# A nanobody against 5-hydroxyisourate hydrolase

A tyrosine near the C-terminus marks this site on 5-hydroxyisourate hydrolase from Actinomycetes, offering both an aromatic face and a hydrogen-bonding hydroxyl. The binder is a nanobody (VHH). All structures and binding effects described here are computed, and none has been measured.

Target sequence: MTDSLVDSPRLAAIAGPTTSLTTHILDLALGRPAVGVEIRLERHDPPDWSLVCTGVTGSDGRITTWSAPVGPGTYRLVADSGAYFEATSRPTFYPEITIQIRLESLPHYHVPILLSPYSYSTYLGS

Starting nanobody: QVQLVESGGGLVQAGGSLRLSCAASGRISRIELMAWFRQAPGKEREFVAAVSRGGNAFYADSVKGRFTISRDNAKNTVFLQMNSLKPEDTAVYYCAALAISEDDPEGKYKLYWGQGTQVTVSS

The two are predicted to dock like this:
């Protein structure tokens, strides 16, 4: 019997290969890395989202490792942009930023965020 | 270390065009993003444009439609084609690169800056 283990998001996350997920936040208004931004990594376990772990951007604006394994699946990065801008007394349109992503067969995914108080962009980095 | 050298600045009449270039050199492992910032006298440095390694381009609203950023990954060089220049575009233009130096044992990205090139747009 061919087992469809990869059909279940929960089972695939437990049994499947891990992948590397990194993010990098650049503060475009100040032209420097966005240090100390808290980000929740959540996995889509329909109908809900489950917290995988949290991370905080380091001195270079990156999160390079997560405290829990990351495997194939649908995830979202929820960045606390509001607290970041509040710490420097800057108003922002974004109390938080949510970026939903699909992790599939690549061994590495890099998700940069170009962040300003009233605008942001993200893309699949290489 | 990573060094950035800008070129192509100068004096041009309003409505004219200039093409800026910036070459990154040195011991470079990887460049994720190359960007242009500018600073007019008495003003804060502001973002102008950026382009990712994969070719995704981002622009400040003030230059969108007039400026085009591009890069040559093989030569670690970024370009800024500036058309329909206005006196308000007068500034020192700085190249920036988000890069990993081969000299960094932790492999961390840093933002490297060039020394700037003057662009002056006369009325």
């Amino acid at each position: 019997m061919t087992d469809s283990l990869v059909d279940s998001p929960r089972l695939a996350a437990i049994a499947g290969p891990t992948t590397s997920l990194t993010t990098h936040i650049l503060d475009l208004a100040l032209g420097r890395p966005a240090v100390g931004v808290e980000i929740r990594l959540e996995r889509h376990d329909p109908p809900d989202w489950s917290l995988v772990c949290t991370g905080v951007t380091g001195s270079d604006g990156r999160i390079t490792t997560w405290s829990a394994p990351v495997g194939p699946g649908t995830y979202r990065l929820v960045a606390d942009s509001g607290a970041y801008f509040e710490a420097t007394s800057r108003p922002t349109f974004y109390p938080e930023i949510t970026i939903q992503i699909r992790l599939e067969s690549l061994p590495h995914y890099h998700v940069p965020i170009l962040l300003s108080p009233y605008s942001y962009s993200t893309y699949l980095g290489s | 270390q990573v060094q950035l050298v800008e070129s192509g600045g100068g004096l041009v009449q309003a409505g004219g065009s200039l093409r800026l270039s910036c070459a990154a050199s040195g011991r470079i492992s990887r460049i994720e993003l190359m960007a242009w910032f500018r600073q007019a006298p008495g003003k804060e440095r502001e973002f102008v444009a950026a382009v990712s390694r994969g070719g995704n381009a981002f622009y400040a609203d003030s230059v969108k439609g007039r400026f085009t950023i591009s890069r040559d990954n093989a030569k670690n060089t970024v370009f800024l084609q500036m058309n329909s220049l206005k006196p308000e575009d007068t500034a020192v233009y700085y190249c920036a690169a988000l890069a990993i130096s081969e000299d960094d044992p932790e492999g961390k990205y840093k933002l490297y800056w060039g020394q700037g090139t003057q662009v002056t747009v006369s009325s």

Residues are numbered sequentially along each chain, without an antibody numbering scheme. Replacements are always in the nanobody, and target residues are identified as such. Each variant is built on and compared with the reference, the best design up to that point.

## Side chains of CDR2 and CDR3

What does S52V, in CDR2, do to predicted binding?

Result: Predicted binding is greatly reduced. Ser52 rests against the target's Tyr123, whereas the valine variant cannot be placed reliably on the target. Valine branches close to the backbone, so it may be too bulky beside that ring.

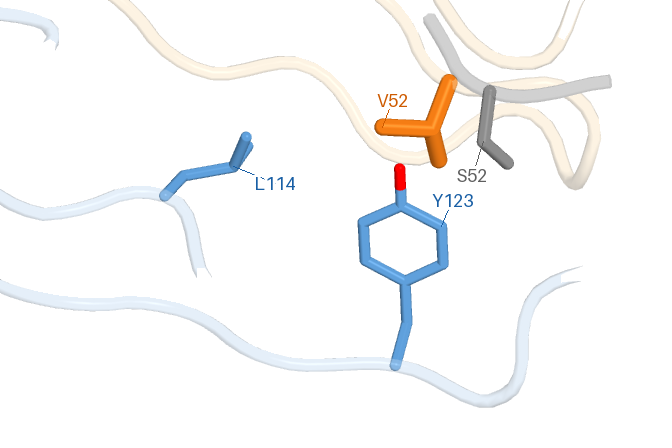
S52V beside target Leu114 and Tyr123, with the old side chain in gray, the new one in orange and target residues in blue. These views use one predicted model apiece and draw its polar contacts as dashes; some don't hold up in repeat predictions, and the text doesn't count them.

How does Y109W, in CDR3, affect the modelled interaction?

Result: The modelled interaction gets stronger, and this variant becomes the reference. Trp109 keeps the tyrosine's contacts with target His24 and Arg62, and its backbone gains a hydrogen bond to target Asp60. The broader indole probably suits these neighbors, since both histidine and arginine can stack against aromatic rings.

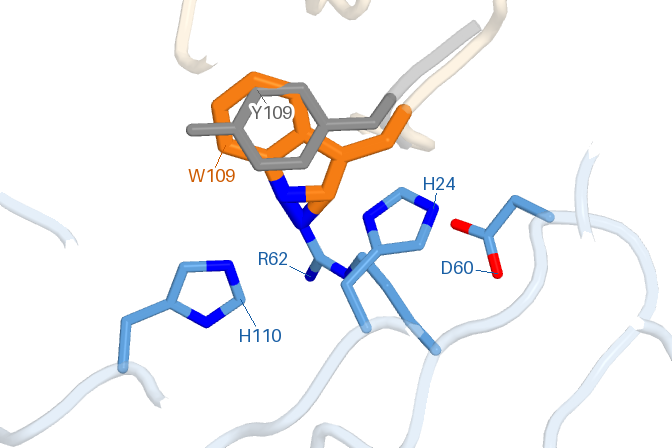
Y109W with target His24, Asp60, Arg62 and His110.

What happens when S52G removes a CDR2 side chain?

Result: Predicted affinity is much lower. Glycine has no side chain to take over the serine's contact with target Tyr123, and no dependable binding arrangement emerges. Lost packing or a looser loop could be responsible. Together with the valine result, this suggests a narrow size preference.

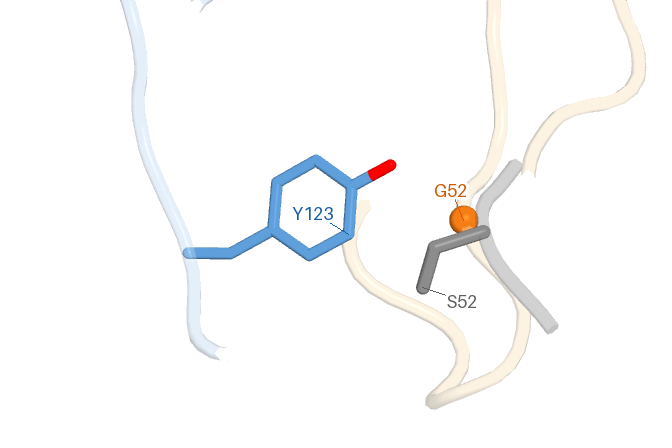
S52G next to target Tyr123.

How does S29R in CDR1 fare alongside S52A and G54R in CDR2?

Result: Predicted binding is improved, and all three replacements enter the reference. Position 29 has no lasting target contact as either serine or arginine. Ala52 still lies against target Tyr123, so that contact needs no hydroxyl. Gly54 only grazes target Ser126, while Arg54 reaches lightly along Leu124, Gly125 and Ser126 of the target's tail. Elsewhere, the nanobody's Lys108 loses its packing against target Asp60.

Arginine's reach and positive charge could suit a chain's C-terminal end, but no single replacement can be credited.

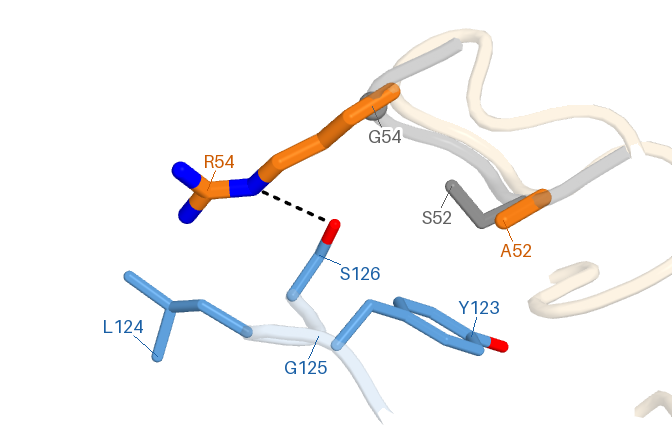
G54R and S52A with target Tyr123, Leu124, Gly125 and Ser126.

## The nonpolar contacts

What is the effect of pairing L33F in CDR1 with L98T in CDR3?

Result: The pair is predicted to be strongly deleterious. In the reference, Leu33 brushes target Leu26, Leu114 and Tyr123, and Leu98 sits against target His24. The variant has no trustworthy placement. A rigid phenyl ring might crowd the first spot, or a polar, branched threonine might fit the second poorly, and the two effects cannot be separated.

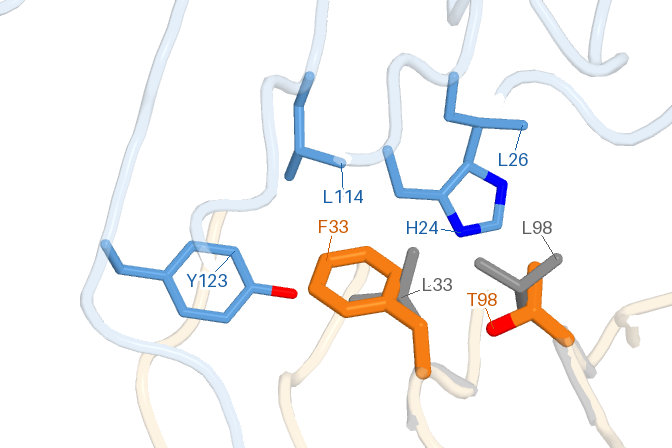
L33F and L98T, overlaid on the earlier design's pose, with target His24, Leu26, Leu114 and Tyr123.

What follows from L111D, in CDR3?

Result: The modelled interaction gets far weaker. Leu111 covers target Gly31, and with aspartate the complex is no longer predicted with confidence. Glycine exposes a flat stretch of backbone that a nonpolar side chain can lie against. Aspartate is shorter and would probably have to shed water without finding a good partner for its charge.

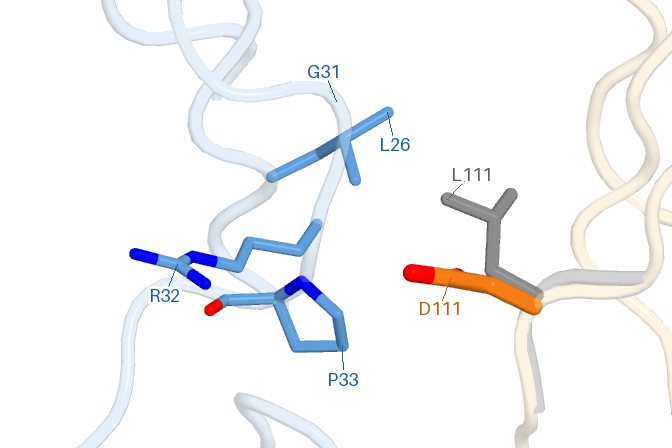
L111D, overlaid on the earlier design's pose, with target Leu26, Gly31, Arg32 and Pro33.

How does the CDR2 replacement F58H compare with the reference?

Result: Predicted affinity falls steeply. Phe58 spans target Leu114, Ser121 and Tyr123, while the histidine variant finds no convincing fit. Histidine is also aromatic, but its smaller, more polar ring is likely a poor match for this largely hydrophobic patch.

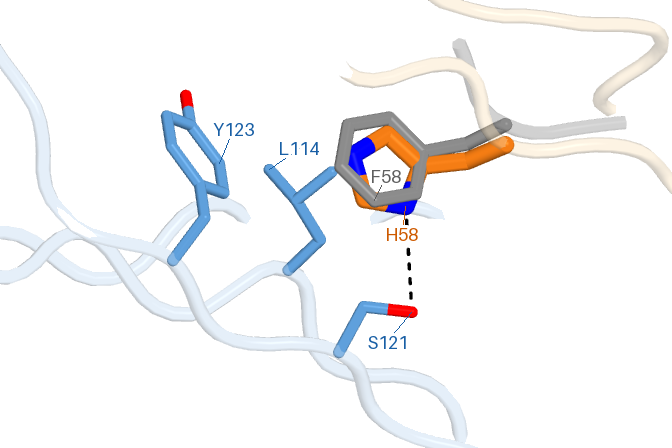
F58H with target Leu114, Ser121 and Tyr123.

What does F58Y do at the same position?

Result: Predicted binding is sharply reduced. Tyrosine retains the six-membered ring that meets target Leu114, Ser121 and Tyr123, yet the variant's position on the target becomes uncertain. The only addition is a hydroxyl, which may lack room or a hydrogen-bond partner. Both replacements at this position point toward a wholly nonpolar ring.

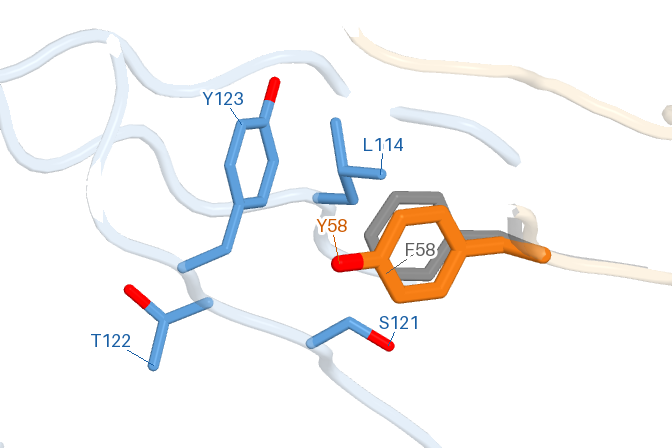
F58Y, overlaid on the earlier design's pose, with target Leu114, Ser121, Thr122 and Tyr123.

## The loops facing the target's tail and Arg62

What comes of combining R30S in CDR1 with L98G in CDR3?

Result: Predicted affinity is higher, making this variant the reference. Arg30 gives up its packing against target Ser126 and its hydrogen bond to that residue's backbone, and Leu98 gives up target His24. Neither new residue makes a persistent contact. Meanwhile, the nanobody's Trp109 gains packing against target Pro33 and Asp60, and recovers the backbone hydrogen bond to Asp60, which the preceding reference lacks.

Trimming side chains may let the tryptophan settle more closely, though neither replacement is tested alone. The result also shows that leucine is not required at position 98.

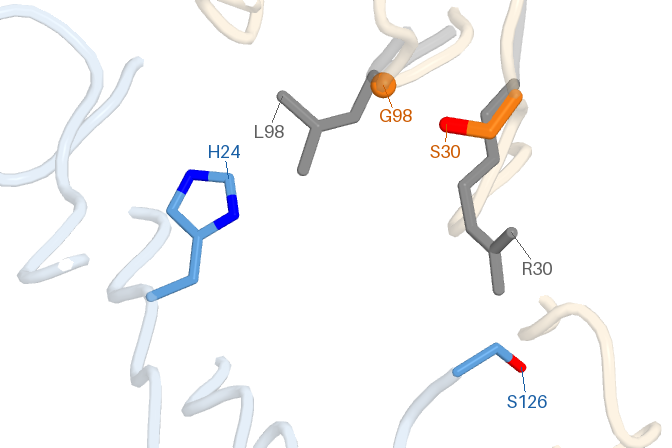
R30S and L98G with target His24 and Ser126.

How do E32D, R53N and G107S, one in each CDR, act together?

Result: The modelled interaction becomes much weaker. Glu32 hydrogen-bonds to target Tyr123 and Ser126, including the serine's backbone, and lies against target Gly125. Asp32, one carbon shorter, only skims target His24, His110 and Tyr123. Gly107 has a backbone hydrogen bond to target Arg62 that fades to a faint contact with Ser107.

There are also gains: Asn53 hydrogen-bonds to target Ser126, which Arg53 only grazes, and framework Phe37 picks up target Leu28. The lost bonds plausibly outweigh these, but each replacement's share is unknown.

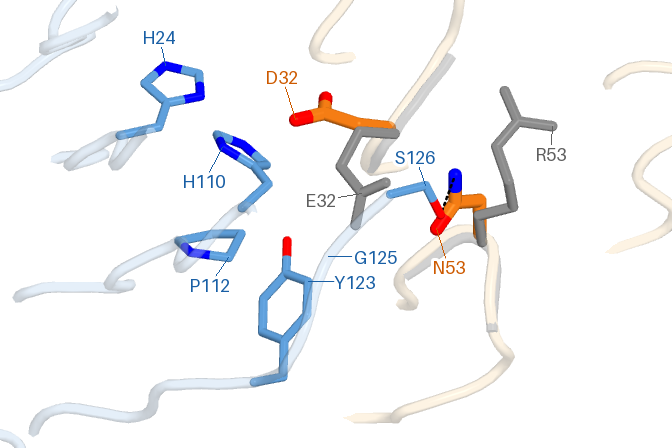
E32D and R53N with target His24, His110, Pro112, Tyr123, Gly125 and Ser126.

What is predicted for W109F, in CDR3?

Result: This replacement is predicted to be highly deleterious. Phe109 meets the same target residues as tryptophan (His24, Pro33, Asp60 and Arg62) and keeps the backbone hydrogen bond to Asp60, so the contacts do not explain the drop. A larger ring surface may matter, which would fit tryptophan's advantage over tyrosine too.

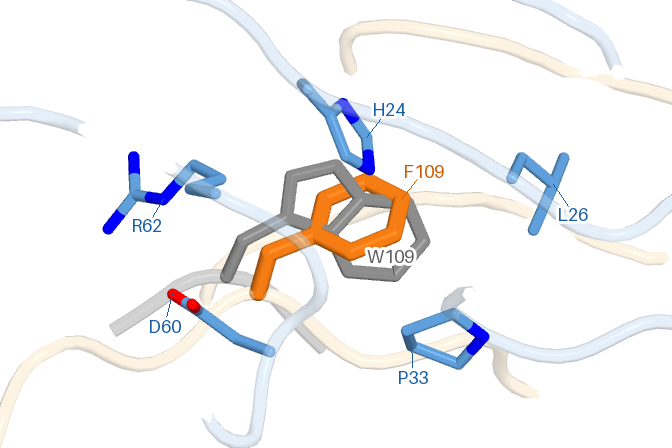
W109F with target His24, Leu26, Pro33, Asp60 and Arg62.

Where does the CDR2 pair R53Y and F58Y leave predicted binding?

Result: Predicted binding is heavily reduced, and no reliable complex is obtained. In the reference, Arg53 sits at the edge of target Ser126, while Phe58 covers target Leu114, Ser121 and Tyr123. F58Y is strongly unfavorable by itself and could account for this result. Tyrosine at position 53 evidently does not rescue it.

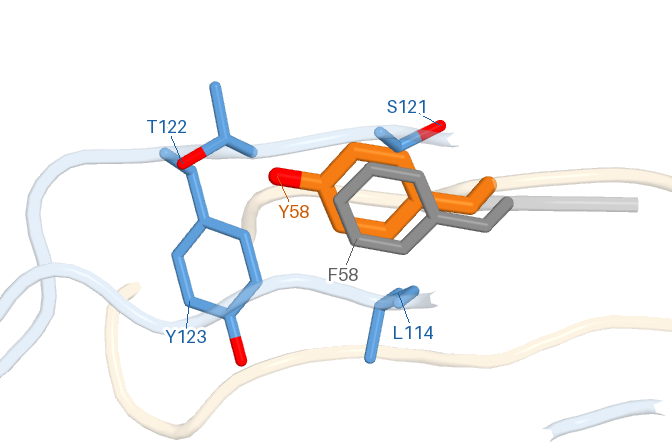
F58Y with target Leu114, Ser121, Thr122 and Tyr123.

How does I100V, in CDR3, change predicted affinity?

Result: Predicted affinity is lower. Ile100 makes glancing contact with target Arg62, whereas Val100, one methyl group smaller, has no consistent target contact. Framework Phe37 gains packing against target Leu28, without making up the difference. Isoleucine's extra carbon may help shield the arginine or support the shape of CDR3.

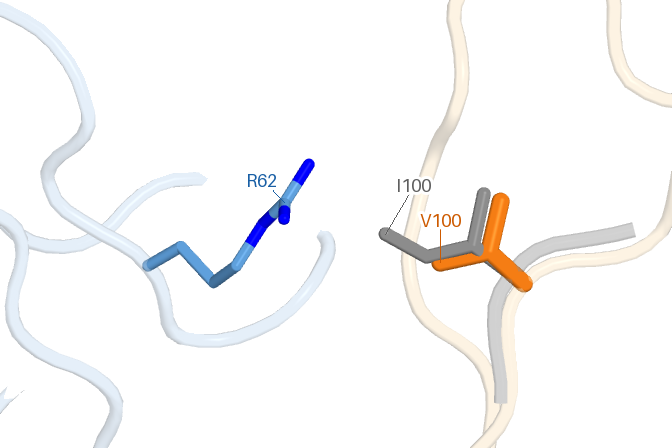
I100V near target Arg62.

## Residues bordering the aromatic contacts

What happens when L33F in CDR1 is joined by K108L in CDR3?

Result: The modelled interaction weakens greatly, leaving no well-defined placement. In the reference, Leu33 lightly meets target Leu26, Leu114 and Tyr123. Lys108 hydrogen-bonds to target Ser59 and is back in contact with target Asp60. Leucine offers neither a side-chain hydrogen bond nor a positive charge for that polar, acidic loop. However, L33F also appears in an earlier unfavorable pair, so the loss cannot be assigned to K108L alone.

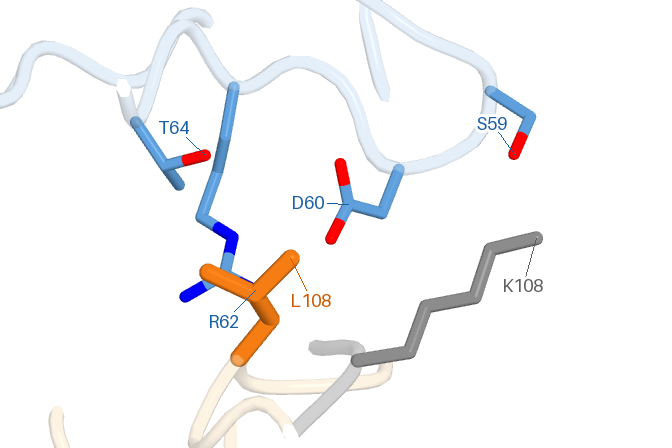
K108L, overlaid on the earlier design's pose, with target Ser59, Asp60, Arg62 and Thr64.

How does L33Y in CDR1 fare with F58Q in CDR2?

Result: Predicted affinity is far lower, and the variant cannot be positioned with confidence. Leu33 and Phe58 both border target Leu114 and Tyr123 in the reference. Tyrosine adds bulk and a hydroxyl, while glutamine swaps a ring for a flexible amide. Either could disturb this hydrophobic area, and the outcome agrees with the other polar replacements of Phe58.

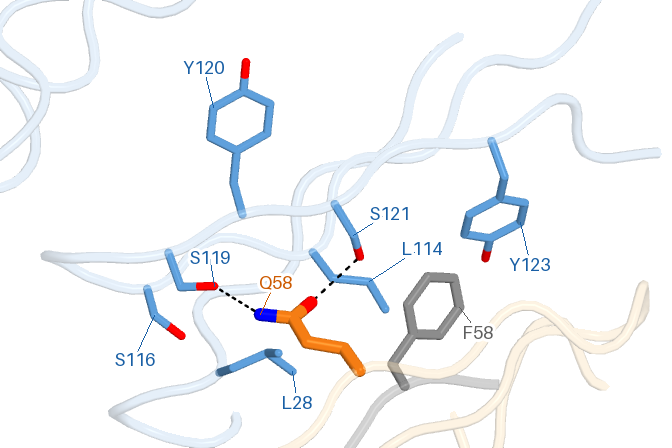
F58Q with target Leu28, Leu114, Ser121 and Tyr123 among the surrounding residues.

What do L33V in CDR1 and R53A in CDR2 do together?

Result: The combination is predicted to be strongly deleterious, with no credible binding geometry. Both original residues make only light contacts, Leu33 with target Leu26, Leu114 and Tyr123, and Arg53 with target Ser126. These hardly explain so large a loss. Leucine may help shape the binding surface, since variants with larger and smaller residues there all fare poorly, but each also carries a second replacement.

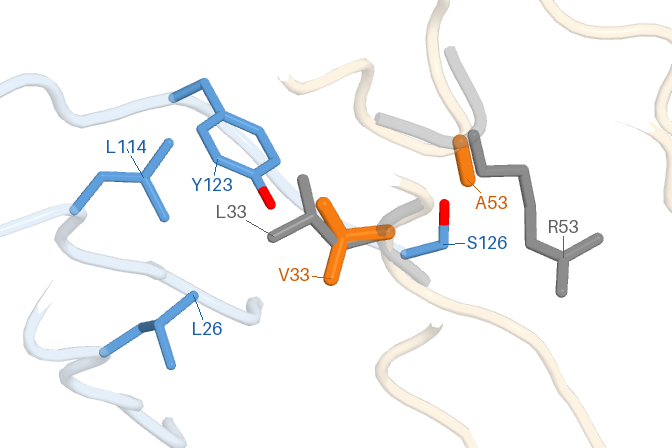
L33V and R53A, overlaid on the earlier design's pose, with target Leu26, Leu114, Tyr123 and Ser126.

What is the outcome of A52P with N56D, both in CDR2?

Result: Predicted binding is severely reduced. In the reference, Ala52 rests on target Tyr123 and Asn56 just reaches it, but the variant yields no dependable model of the complex. Proline restricts the backbone and removes its amide hydrogen, while aspartate brings a charge near the ring. Either could unsettle CDR2.

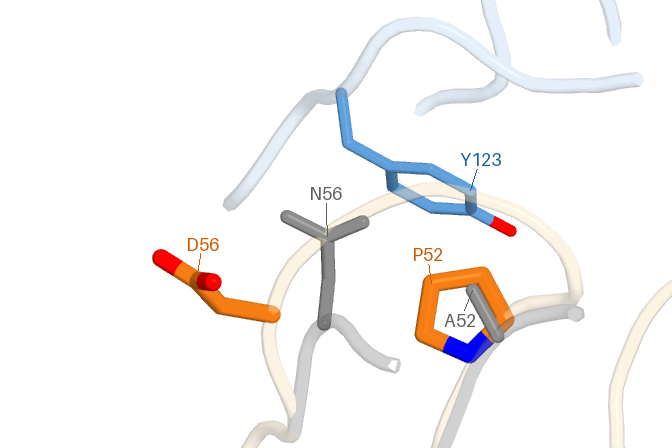
A52P and N56D beside target Tyr123.

## The complete interface

The best design is the reference established by R30S and L98G, which also carries Y109W, S29R, S52A and G54R. Its predicted binding is greatly improved over the starting nanobody, and its interface is modelled with confidence.

Final nanobody: QVQLVESGGGLVQAGGSLRLSCAASGRIRSIELMAWFRQAPGKEREFVAAVARRGNAFYADSVKGRFTISRDNAKNTVFLQMNSLKPEDTAVYYCAAGAISEDDPEGKWKLYWGQGTQVTVSS

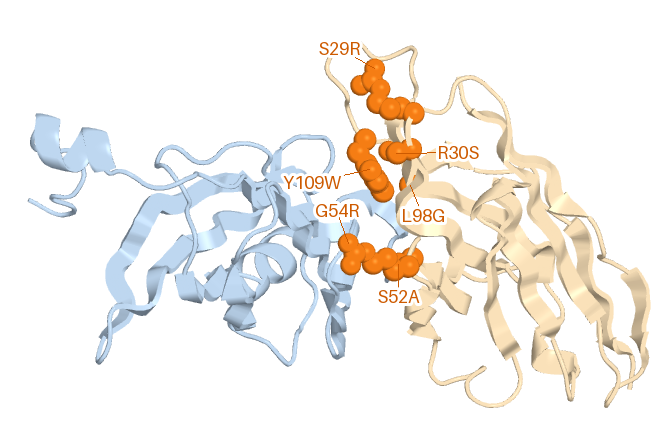
The whole final complex, with the target in pale blue, the nanobody in pale orange and side chains that differ from the start as orange spheres.

## What this target wants from a binder

Around target Tyr123, the predictions favor a close fit: phenylalanine at nanobody position 58, reaching target Leu114 and Ser121 as well, and alanine or serine at 52. Glu32 supplies hydrogen bonds to the target's tail, and Arg54 lies against target Leu124.

At target His24, Pro33, Asp60 and Arg62, they favor tryptophan at 109, with isoleucine over valine at 100. Gly107 and Lys108 add hydrogen bonds to target Arg62 and Ser59, although their importance is not tested separately.

Target Gly31 appears to want nonpolar cover, provided by Leu111 and framework Phe37 and Trp113. The framework also sets Phe47 against target Leu28 and hydrogen-bonds Arg45 to the backbone of target Leu30.

The predictions argue against polar groups at 58, valine or glycine at 52, a smaller ring at 109 and a negative charge at 111. Leu33 is prudently kept, though the evidence comes only from paired replacements. Some contacts are expendable: serine at 30 and glycine at 98 together give up direct contacts, yet predicted affinity rises.